# Fitting a nanobody to the strands and loops of a UPF0102 protein

A protein surface that mixes oily and polar groups is awkward to bind. The binder has to cover the hydrocarbon closely without stranding polar atoms away from water. This site on the UPF0102 protein ACU52_00720, from Prevotellaceae, poses that problem: its strands carry tryptophans and isoleucines next to arginines, while a nearby helix and loop add asparagines and more hydrophobic side chains.

The target sequence is: MAEHNNIGRWGEQKAAEYLEQHGFRIIWRDWRDGHRDIDIVAIDADCLVVVEVKTRRNADFMAPEQAVDARKIRNLSLAAAKFVRANNIEMPVRFDIVSVTGVPGGPCEINHIEDAFLPLSY

The starting nanobody is: QVQLVESGGGLVQPGGRLRLSCAASGFTSSIFLFQWYRQSPGTERELVAAILVRTDRTDYGDSVKGRFTISRDNAKTTVYLEMNSLKPEDTATYYCSAVRGPEPYWGRGTQVTVSS

Folding the sequences together gives this model.
Amino acid sequence: MAEHNNIGRWGEQKAAEYLEQHGFRIIWRDWRDGHRDIDIVAIDADCLVVVEVKTRRNADFMAPEQAVDARKIRNLSLAAAKFVRANNIEMPVRFDIVSVTGVPGGPCEINHIEDAFLPLSY
Amino acid sequence: QVQLVESGGGLVQPGGRLRLSCAASGFTSSIFLFQWYRQSPGTERELVAAILVRTDRTDYGDSVKGRFTISRDNAKTTVYLEMNSLKPEDTATYYCSAVRGPEPYWGRGTQVTVSS
Repeated sequence: MAEHNNIGRWGEQKAAEYLEQHGFRIIWRDWRDGHRDIDIVAIDADCLVVVEVKTRRNADFMAPEQAVDARKIRNLSLAAAKFVRANNIEMPVRFDIVSVTGVPGGPCEINHIEDAFLPLSY
Repeated sequence: QVQLVESGGGLVQPGGRLRLSCAASGFTSSIFLFQWYRQSPGTERELVAAILVRTDRTDYGDSVKGRFTISRDNAKTTVYLEMNSLKPEDTATYYCSAVRGPEPYWGRGTQVTVSS
């Protein structure tokens, strides 16, 4: 039987499609660095954009930006810093949230929050 | 200035294989990422594969994962896309892209057609 976590992978694909349609250039998907993961790395205008994708079946659940806690913000910030340093990237970094509501085969709604949070600095 | 030239496209039967090449020339020393994109008529471009210059780490779109392999030669001037188990859905124009800063460089594309 298919794994029930396929909705998360479906949501990430929908977010990637949305970003491409809105002029974002996706440069990396599913960046893995130990326990610190980035769902999508993209470029928008002159910024490197670190995108966190949140997927839910319906809008009755808590809003996705309210579910991004301080620990996740720190982990994303550290992963982004390492990605930028390892590749000598000099673009400014921005953090976005893309919320995908729906299920595979059904309608989906996308909510894109640009510049959703500031990175935690040392 | 960076110039990118793709080659290796063609007509192939389902289940077949092709190898695409992308020759990069000009000022290539600050490029940090090479990508393959594809586009069918009436669709947006789709990321197929990516390779980071400093580490040779690779990334793939879900639809091609396990079937396609991106790589670079030892001189680091040519990027390849090895395409196996080709399906009619893989029919598209394939573009090489290089990223140095926010503005990407694009090749002119090479056509891949998968049909019986």

All structures and outcomes here are computed from a structural model, so they are plausible predictions that no measurement has confirmed. Each variant is built on the best design so far, called the baseline, and compared with it. Numbering is sequential along each chain and follows no antibody scheme.

## CDR2, between the tryptophans and the asparagines

The first variant, L33F+R57I, ranks far lower than the starting design. Leu33, in the nanobody's first binding loop (CDR1), lies against the target's Ile27 and Trp28. Arg57, in CDR2, runs along the target's Trp28 and Trp31 and hydrogen bonds to the backbone of its Arg32. Phenylalanine adds bulk and isoleucine cannot make that bond. The model finds no reliable placement for the variant, and either mutation could be responsible.

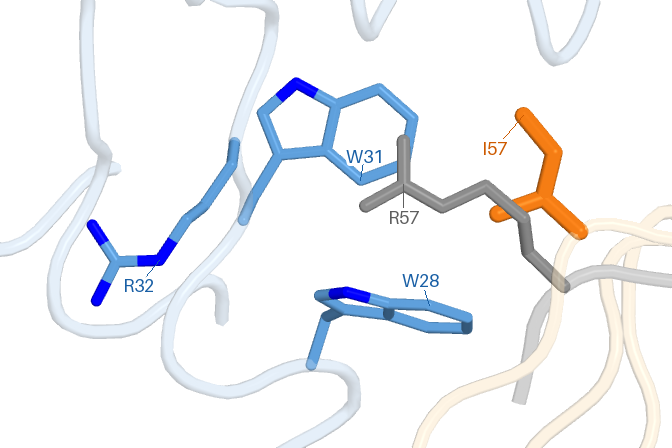
R57I beside the target's Trp28, Trp31 and Arg32, with the old side chain in gray, the new one in orange and target residues in blue. Only one of the repeated predictions is pictured each time, with dashes for its possible hydrogen bonds; the discussion ignores those that don't recur across predictions.

With R54F+V99T, predicted binding is stronger. In CDR2, Arg54 gives up a hydrogen bond to the backbone of target Ala86, and the new phenylalanine rests against target Asn87 and Asn88. In CDR3, Val99 only grazes the target's Arg25 and Ile43, whereas the similarly sized threonine has a hydroxyl and hydrogen bonds to that arginine. So does the backbone of binder Pro102.

Elsewhere, the binder's Leu33 loses contact with target Trp28, and the binder's Gln35 and Tyr37 lose their hydrogen bonds to target Arg25 and Glu20, respectively. The gains apparently outweigh these losses, though this variant cannot divide the credit. Both mutations enter the baseline.

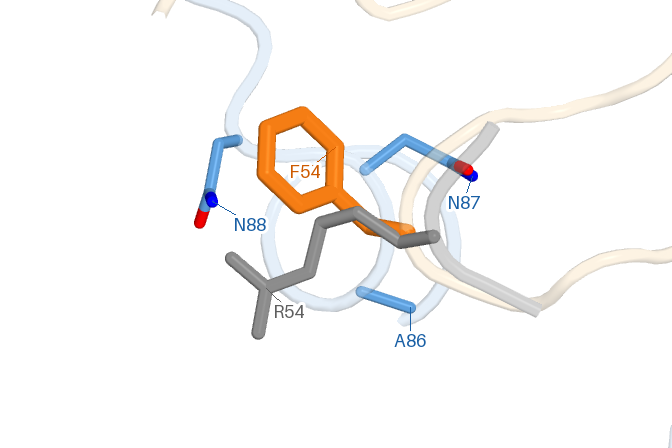
R54F with the target's Ala86, Asn87 and Asn88.

Changing the same positions again, with F54L+T99W, sends computed binding sharply down. The binder loses both the ring beside the target's asparagines and the hydroxyl that bonds to target Arg25. Tryptophan may also be too large for the space threonine occupies, but there is no trustworthy complex in which to check.

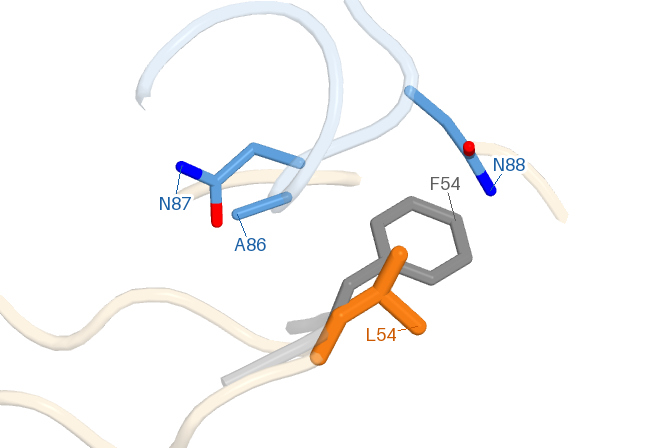
F54L near Ala86, Asn87 and Asn88 of the target.

L52V is predicted to be very harmful. Leu52 of CDR2 sits among the target's Trp28, Trp31 and Asn87, linking the strand surface to the helix. Valine is also hydrophobic, but it is a carbon shorter and branches next to the backbone. The variant no longer docks convincingly, which suggests that reach and shape matter here.

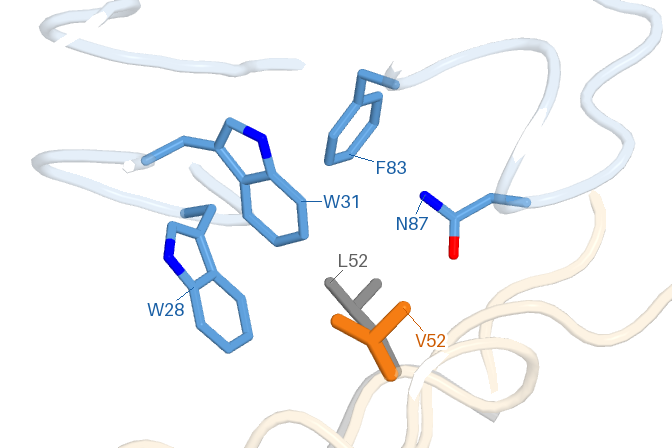
L52V among the target's Trp28, Trp31, Phe83 and Asn87.

## CDR1 and CDR2 on the hydrophobic patch

L33M is far inferior to the baseline by the score. The binder's leucine touches target Ile27, and so does the methionine, so the contacts do not explain the drop. One possibility is that a flexible, unbranched chain fills this spot less well than compact leucine.

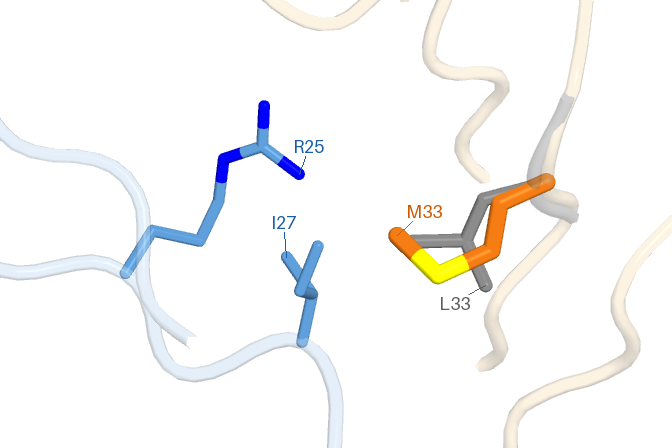
L33M beside the target's Arg25 and Ile27.

The pair F54Y+D59G is predicted to be harmless, ranking about level with the baseline. Binder Tyr54 meets the target's Asn87 and Asn88 just as phenylalanine does. Replacing Asp59 of CDR2 with glycine removes most of its contact with target Trp28, while binder Leu33 regains contact with that ring. Unless their effects cancel, neither the added hydroxyl nor the lost carboxylate seems to matter much. Neither mutation is kept.

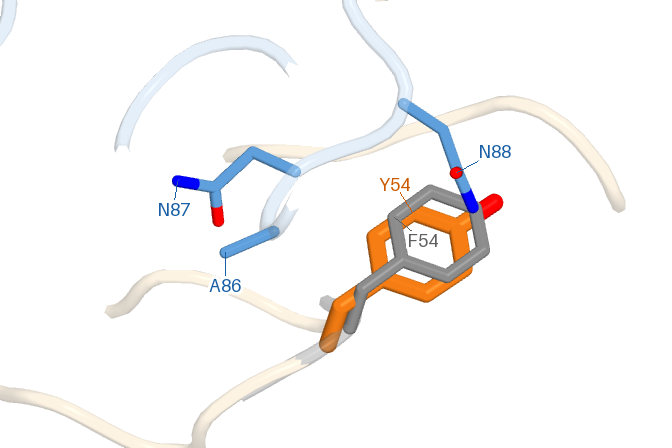
F54Y alongside the target's Ala86, Asn87 and Asn88.

F32Y+P104A ranks higher. In CDR1, Phe32 touches the target's Ile27, Asn87, Ile89 and Met91, and the more polar tyrosine keeps only Ile89. In CDR3, alanine leans on target Arg25 as proline does, while freeing the backbone from proline's ring. Binder Leu33 also recovers its contact with target Trp28. These contacts offer no obvious reason for the gain, although the loops may settle more comfortably. The two mutations join the baseline together, with their separate contributions unknown.

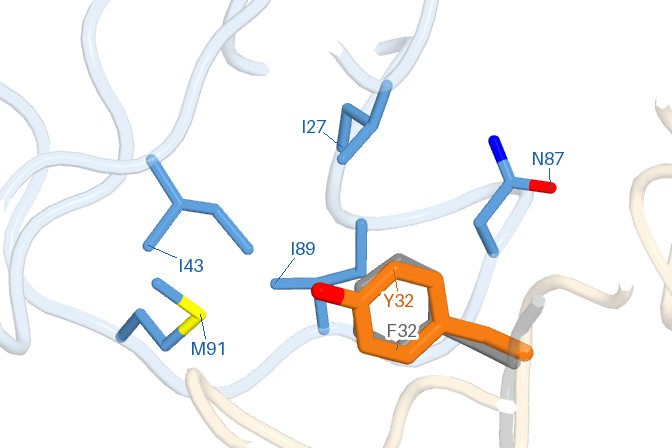
F32Y with the target's Ile27, Ile43, Asn87, Ile89 and Met91.

Predicted binding is much weaker with L52K. Where the binder's leucine nestles against target Trp28, Trp31 and Asn87, lysine brings a charged tip, and the model cannot settle on a bound arrangement. Lysine has plenty of reach, so the likelier problems are its unbranched shape and the cost of pulling a charge out of water.

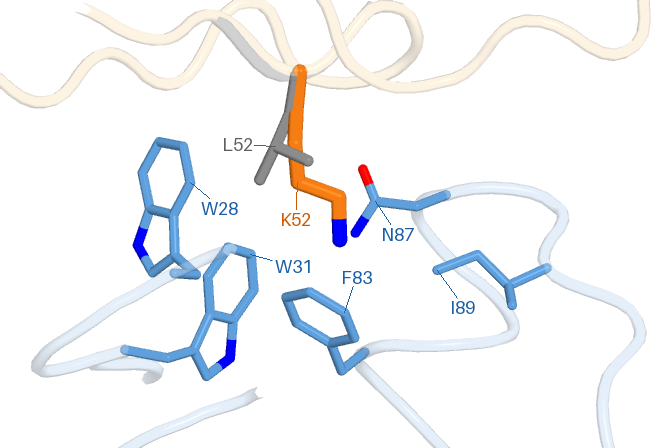
L52K laid onto the earlier design's pose, with the target's Trp28, Trp31, Phe83, Asn87 and Ile89.

L33I+R57H brings computed binding down. Binder Ile33 still touches target Ile27 and Trp28, and binder His57 still touches both tryptophans, but the hydrogen bond to the backbone of target Arg32 is gone. So is the one between binder Thr99 and target Arg25. Binder Tyr32 gains a bond to the backbone of target Glu90 and a contact with target Met91, apparently too little to compensate. The lost bonds may explain the decline, but it cannot be assigned to one mutation.

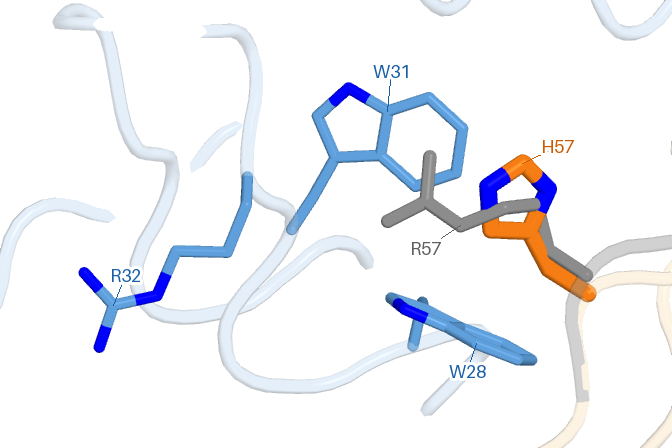
R57H next to the target's Trp28, Trp31 and Arg32.

On its own, L33F ranks far lower than the baseline. Leucine's fit against target Ile27 and Trp28 gives way to a complex too uncertain to interpret. A rigid ring is probably a poor match for that space. This mutation could therefore have been enough to cause the earlier drop with L33F+R57I, though that does not clear R57I.

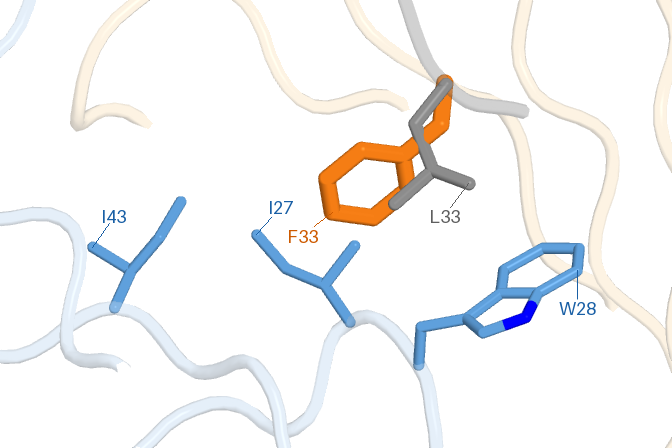
L33F near the target's Ile27, Trp28 and Ile43.

I51P is predicted to do serious harm. Ile51 of CDR2 only brushes target Trp28, so there is little direct contact to lose, yet the binding mode becomes unreliable. Proline removes a backbone hydrogen bond donor and restricts the chain's angles. It plausibly distorts the segment that presents the binder's Ala50 and Leu52 to the target.

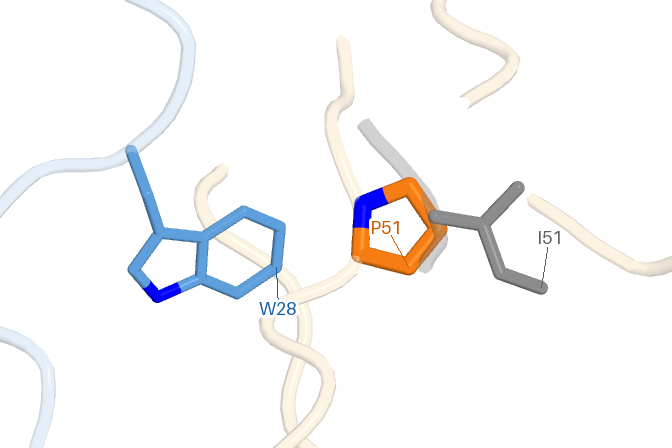
I51P laid onto the earlier design's pose, beside the target's Trp28.

With Y32K, computed binding goes down steeply. The binder's tyrosine rests on target Ile89, while the lysine variant has no dependable placement. Both phenylalanine and tyrosine support a modelled complex here, so a broad ring seems to suit this hydrophobic loop better than a thin, charged chain.

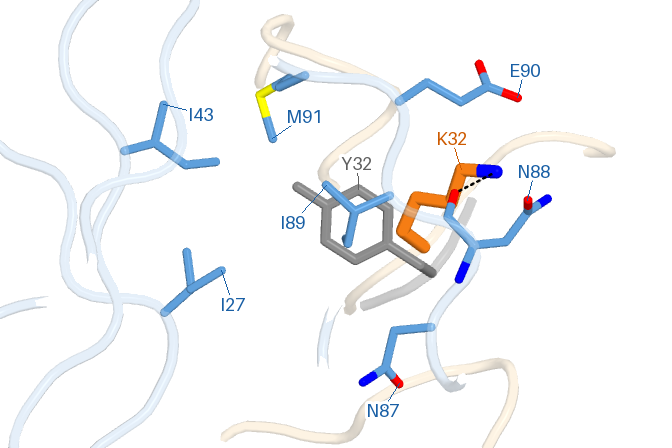
Y32K with the target's Ile27, Ile43 and the stretch from Asn87 to Met91.

L33Y+G101K is also far inferior by the score. It puts another ring where the binder's leucine meets target Ile27 and Trp28, and it adds a long, charged chain where Gly101 of CDR3 skims target Ile43 and Met91. No clear binding geometry emerges. Given the L33F result, tyrosine is a reasonable suspect, but the lysine's share is unknown.

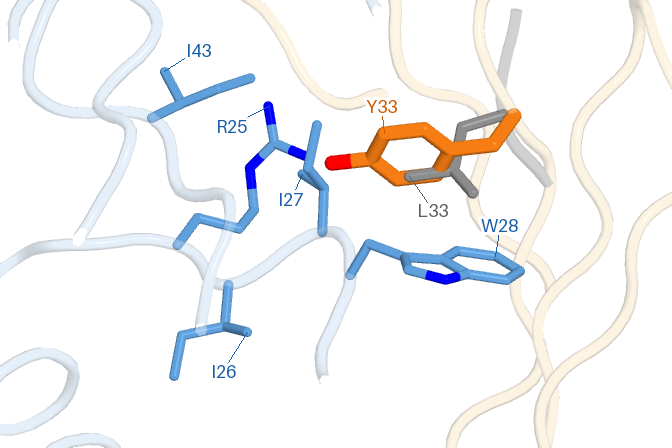
L33Y laid onto the earlier design's pose, with the target's Arg25, Ile26, Ile27, Trp28 and Ile43.

Q35W+F54Q makes predicted binding much weaker. In the baseline, Gln35 of CDR1 lightly contacts the target strand from Arg25 to Ile27, and binder Phe54 covers target Asn87 and Asn88. Tryptophan might crowd the strand, or glutamine might be a poor substitute for a flat ring. The modelled complex is too uncertain to tell these apart.

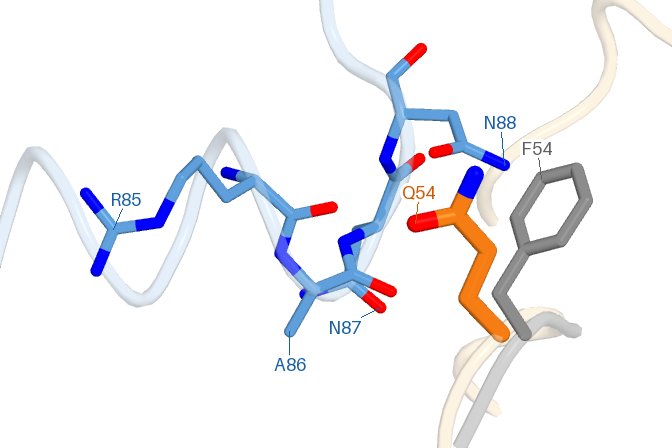
F54Q beside the target's Arg85, Ala86, Asn87 and Asn88.

L52H+R57K ranks far lower too, and the model cannot place it with any assurance. Both binder positions normally touch the target's Trp28 and Trp31. Histidine brings polar nitrogens into leucine's largely hydrophobic niche, while lysine keeps arginine's charge but may not reproduce its bond to the backbone of target Arg32. The other replacements of Leu52 cast suspicion on histidine without isolating it.

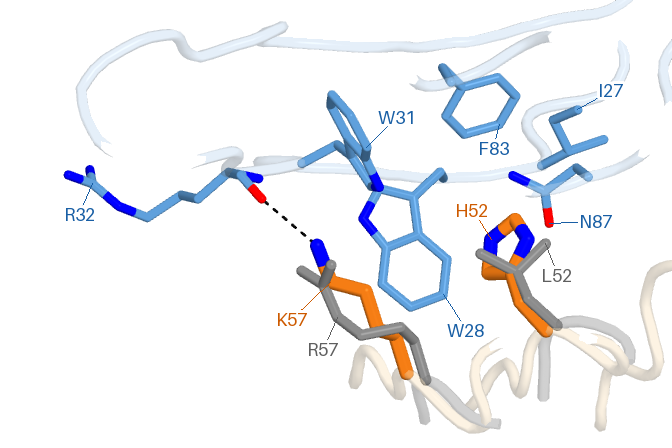
L52H+R57K among the target's Ile27, Trp28, Trp31, Arg32, Phe83 and Asn87.

## Around the target's Arg25, Trp28 and Trp31

The reversion T99V is predicted to be harmful. Without the hydroxyl, the binder's side chain only grazes target Arg25 and Ile43, and the backbone of binder Pro102 also loses its bond to that arginine. Some bonds from the starting design return: binder Gln35 and Ser97 to target Arg25, and binder Asp59 to the backbone of target Arg29. They apparently fall short of making up the loss. Because it changes one position, this variant shows that threonine contributes to the prediction in its own right, and Thr99 stays.

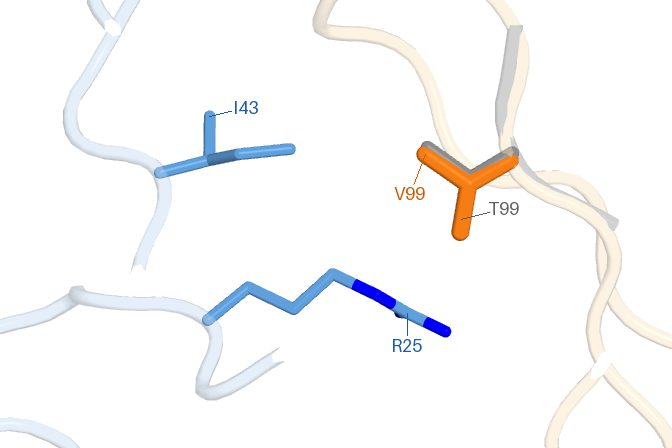
T99V with the target's Arg25 and Ile43.

With R57Q, computed binding goes up. The binder's arginine lies along target Trp28 and Trp31 and bonds to the backbone of target Arg32. Glutamine keeps the Trp28 contact and instead hydrogen bonds to Trp31, whose ring NH is a natural partner for an amide oxygen. Nearby, binder Leu52 trades its contact with target Trp31 for one with target Phe83. The gain may come from the new bond, from this repacking, or from removing a positive charge near the target's arginines. Gln57 becomes part of the baseline.

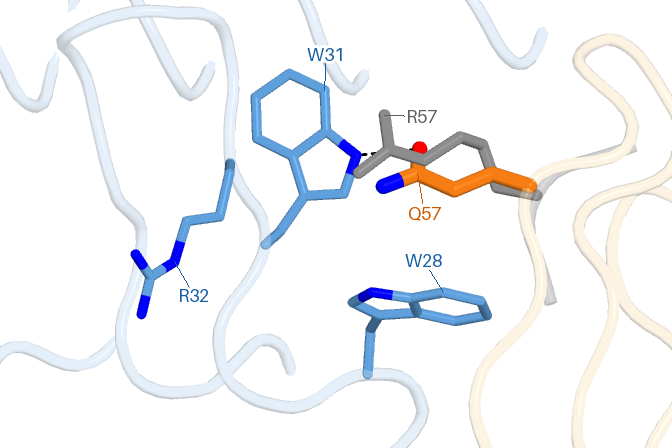
R57Q beside the target's Trp28, Trp31 and Arg32.

Q57W is far inferior to this new baseline by the score. The tryptophan still touches target Trp28, but the bond to target Trp31 disappears, the nanobody shifts on the surface, and binder Tyr32 loses a contact it now has with target Asn87. Accommodating so large a ring appears to disturb the fit well beyond CDR2.

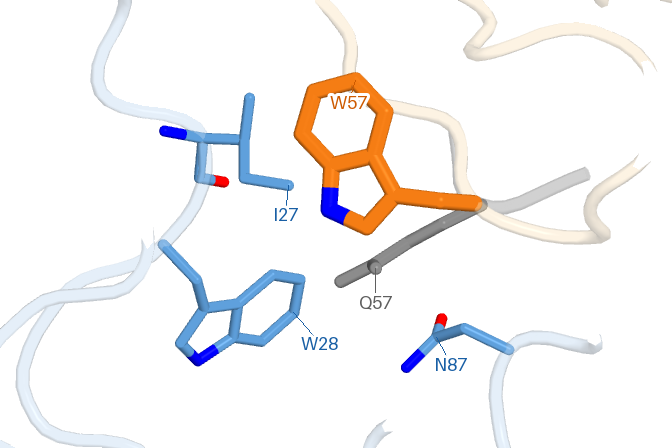
Q57W with the old binder laid onto the new pose, showing the target's Ile27, Trp28 and Asn87.

For A50D+Q57Y, predicted binding is much weaker. Ala50 of CDR2 sets its methyl group against target Trp28, where aspartate would press a negative charge toward an electron-rich ring. Tyrosine replaces the amide that bonds to target Trp31 with another bulky aromatic group. Either could explain why no credible complex forms in the model, and neither is kept.

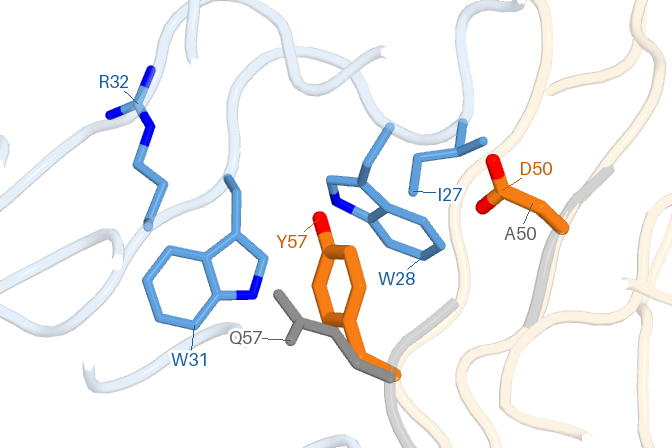
A50D+Q57Y laid onto the earlier design's pose, with the target's Ile27, Trp28, Trp31 and Arg32.

## The whole interface

The best design carries F32Y+R54F+R57Q+V99T+P104A. It ranks far higher than the starting nanobody, and its interface is predicted with confidence.

Its sequence is: QVQLVESGGGLVQPGGRLRLSCAASGFTSSIYLFQWYRQSPGTERELVAAILVFTDQTDYGDSVKGRFTISRDNAKTTVYLEMNSLKPEDTATYYCSATRGPEAYWGRGTQVTVSS

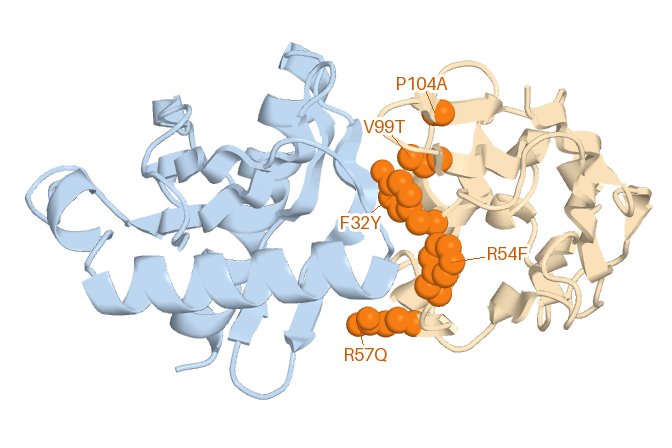
The final complex, with the target in pale blue, the binder in pale orange and the side chains that differ from the start as orange spheres.

The predictions favor a closely fitted hydrophobic center around the target's Trp28, which the binder's Leu33, Ala50, Leu52, Gln57 and Asp59 all touch. Leucine is preferred at binder position 33, where it also meets target Ile27, and at position 52, where it reaches target Phe83 and Asn87. Every variant that replaces either leucine ranks lower, even when the substitute is hydrophobic. Asp59 looks more dispensable.

Toward the target's helix and loop, the predictions favor aromatic rings on the binder: tyrosine at 32, against target Asn87 and Ile89, and phenylalanine or tyrosine at 54, against the asparagines. The evidence for position 54, like that for choosing Tyr32 over phenylalanine and Ala104 over proline, comes only from paired mutations.

For hydrogen bonds, the clearest preferences are for modest, neutral side chains. Binder Gln57 pairs with target Trp31, and binder Thr99 pairs with target Arg25, joined by the backbone of binder Pro102. The final model also has a salt bridge from framework Asp62 to target Arg9, though no variant tests it.

The changes to avoid, by these predictions, are rings or methionine at binder position 33, a shorter chain at 52, lysine at 32 or 52, proline at 51 and tryptophan at 57. A charge at 50 is also suspect. Extra bulk is no shortcut on this surface: the model favors a snug aliphatic center with well-placed polar partners around it.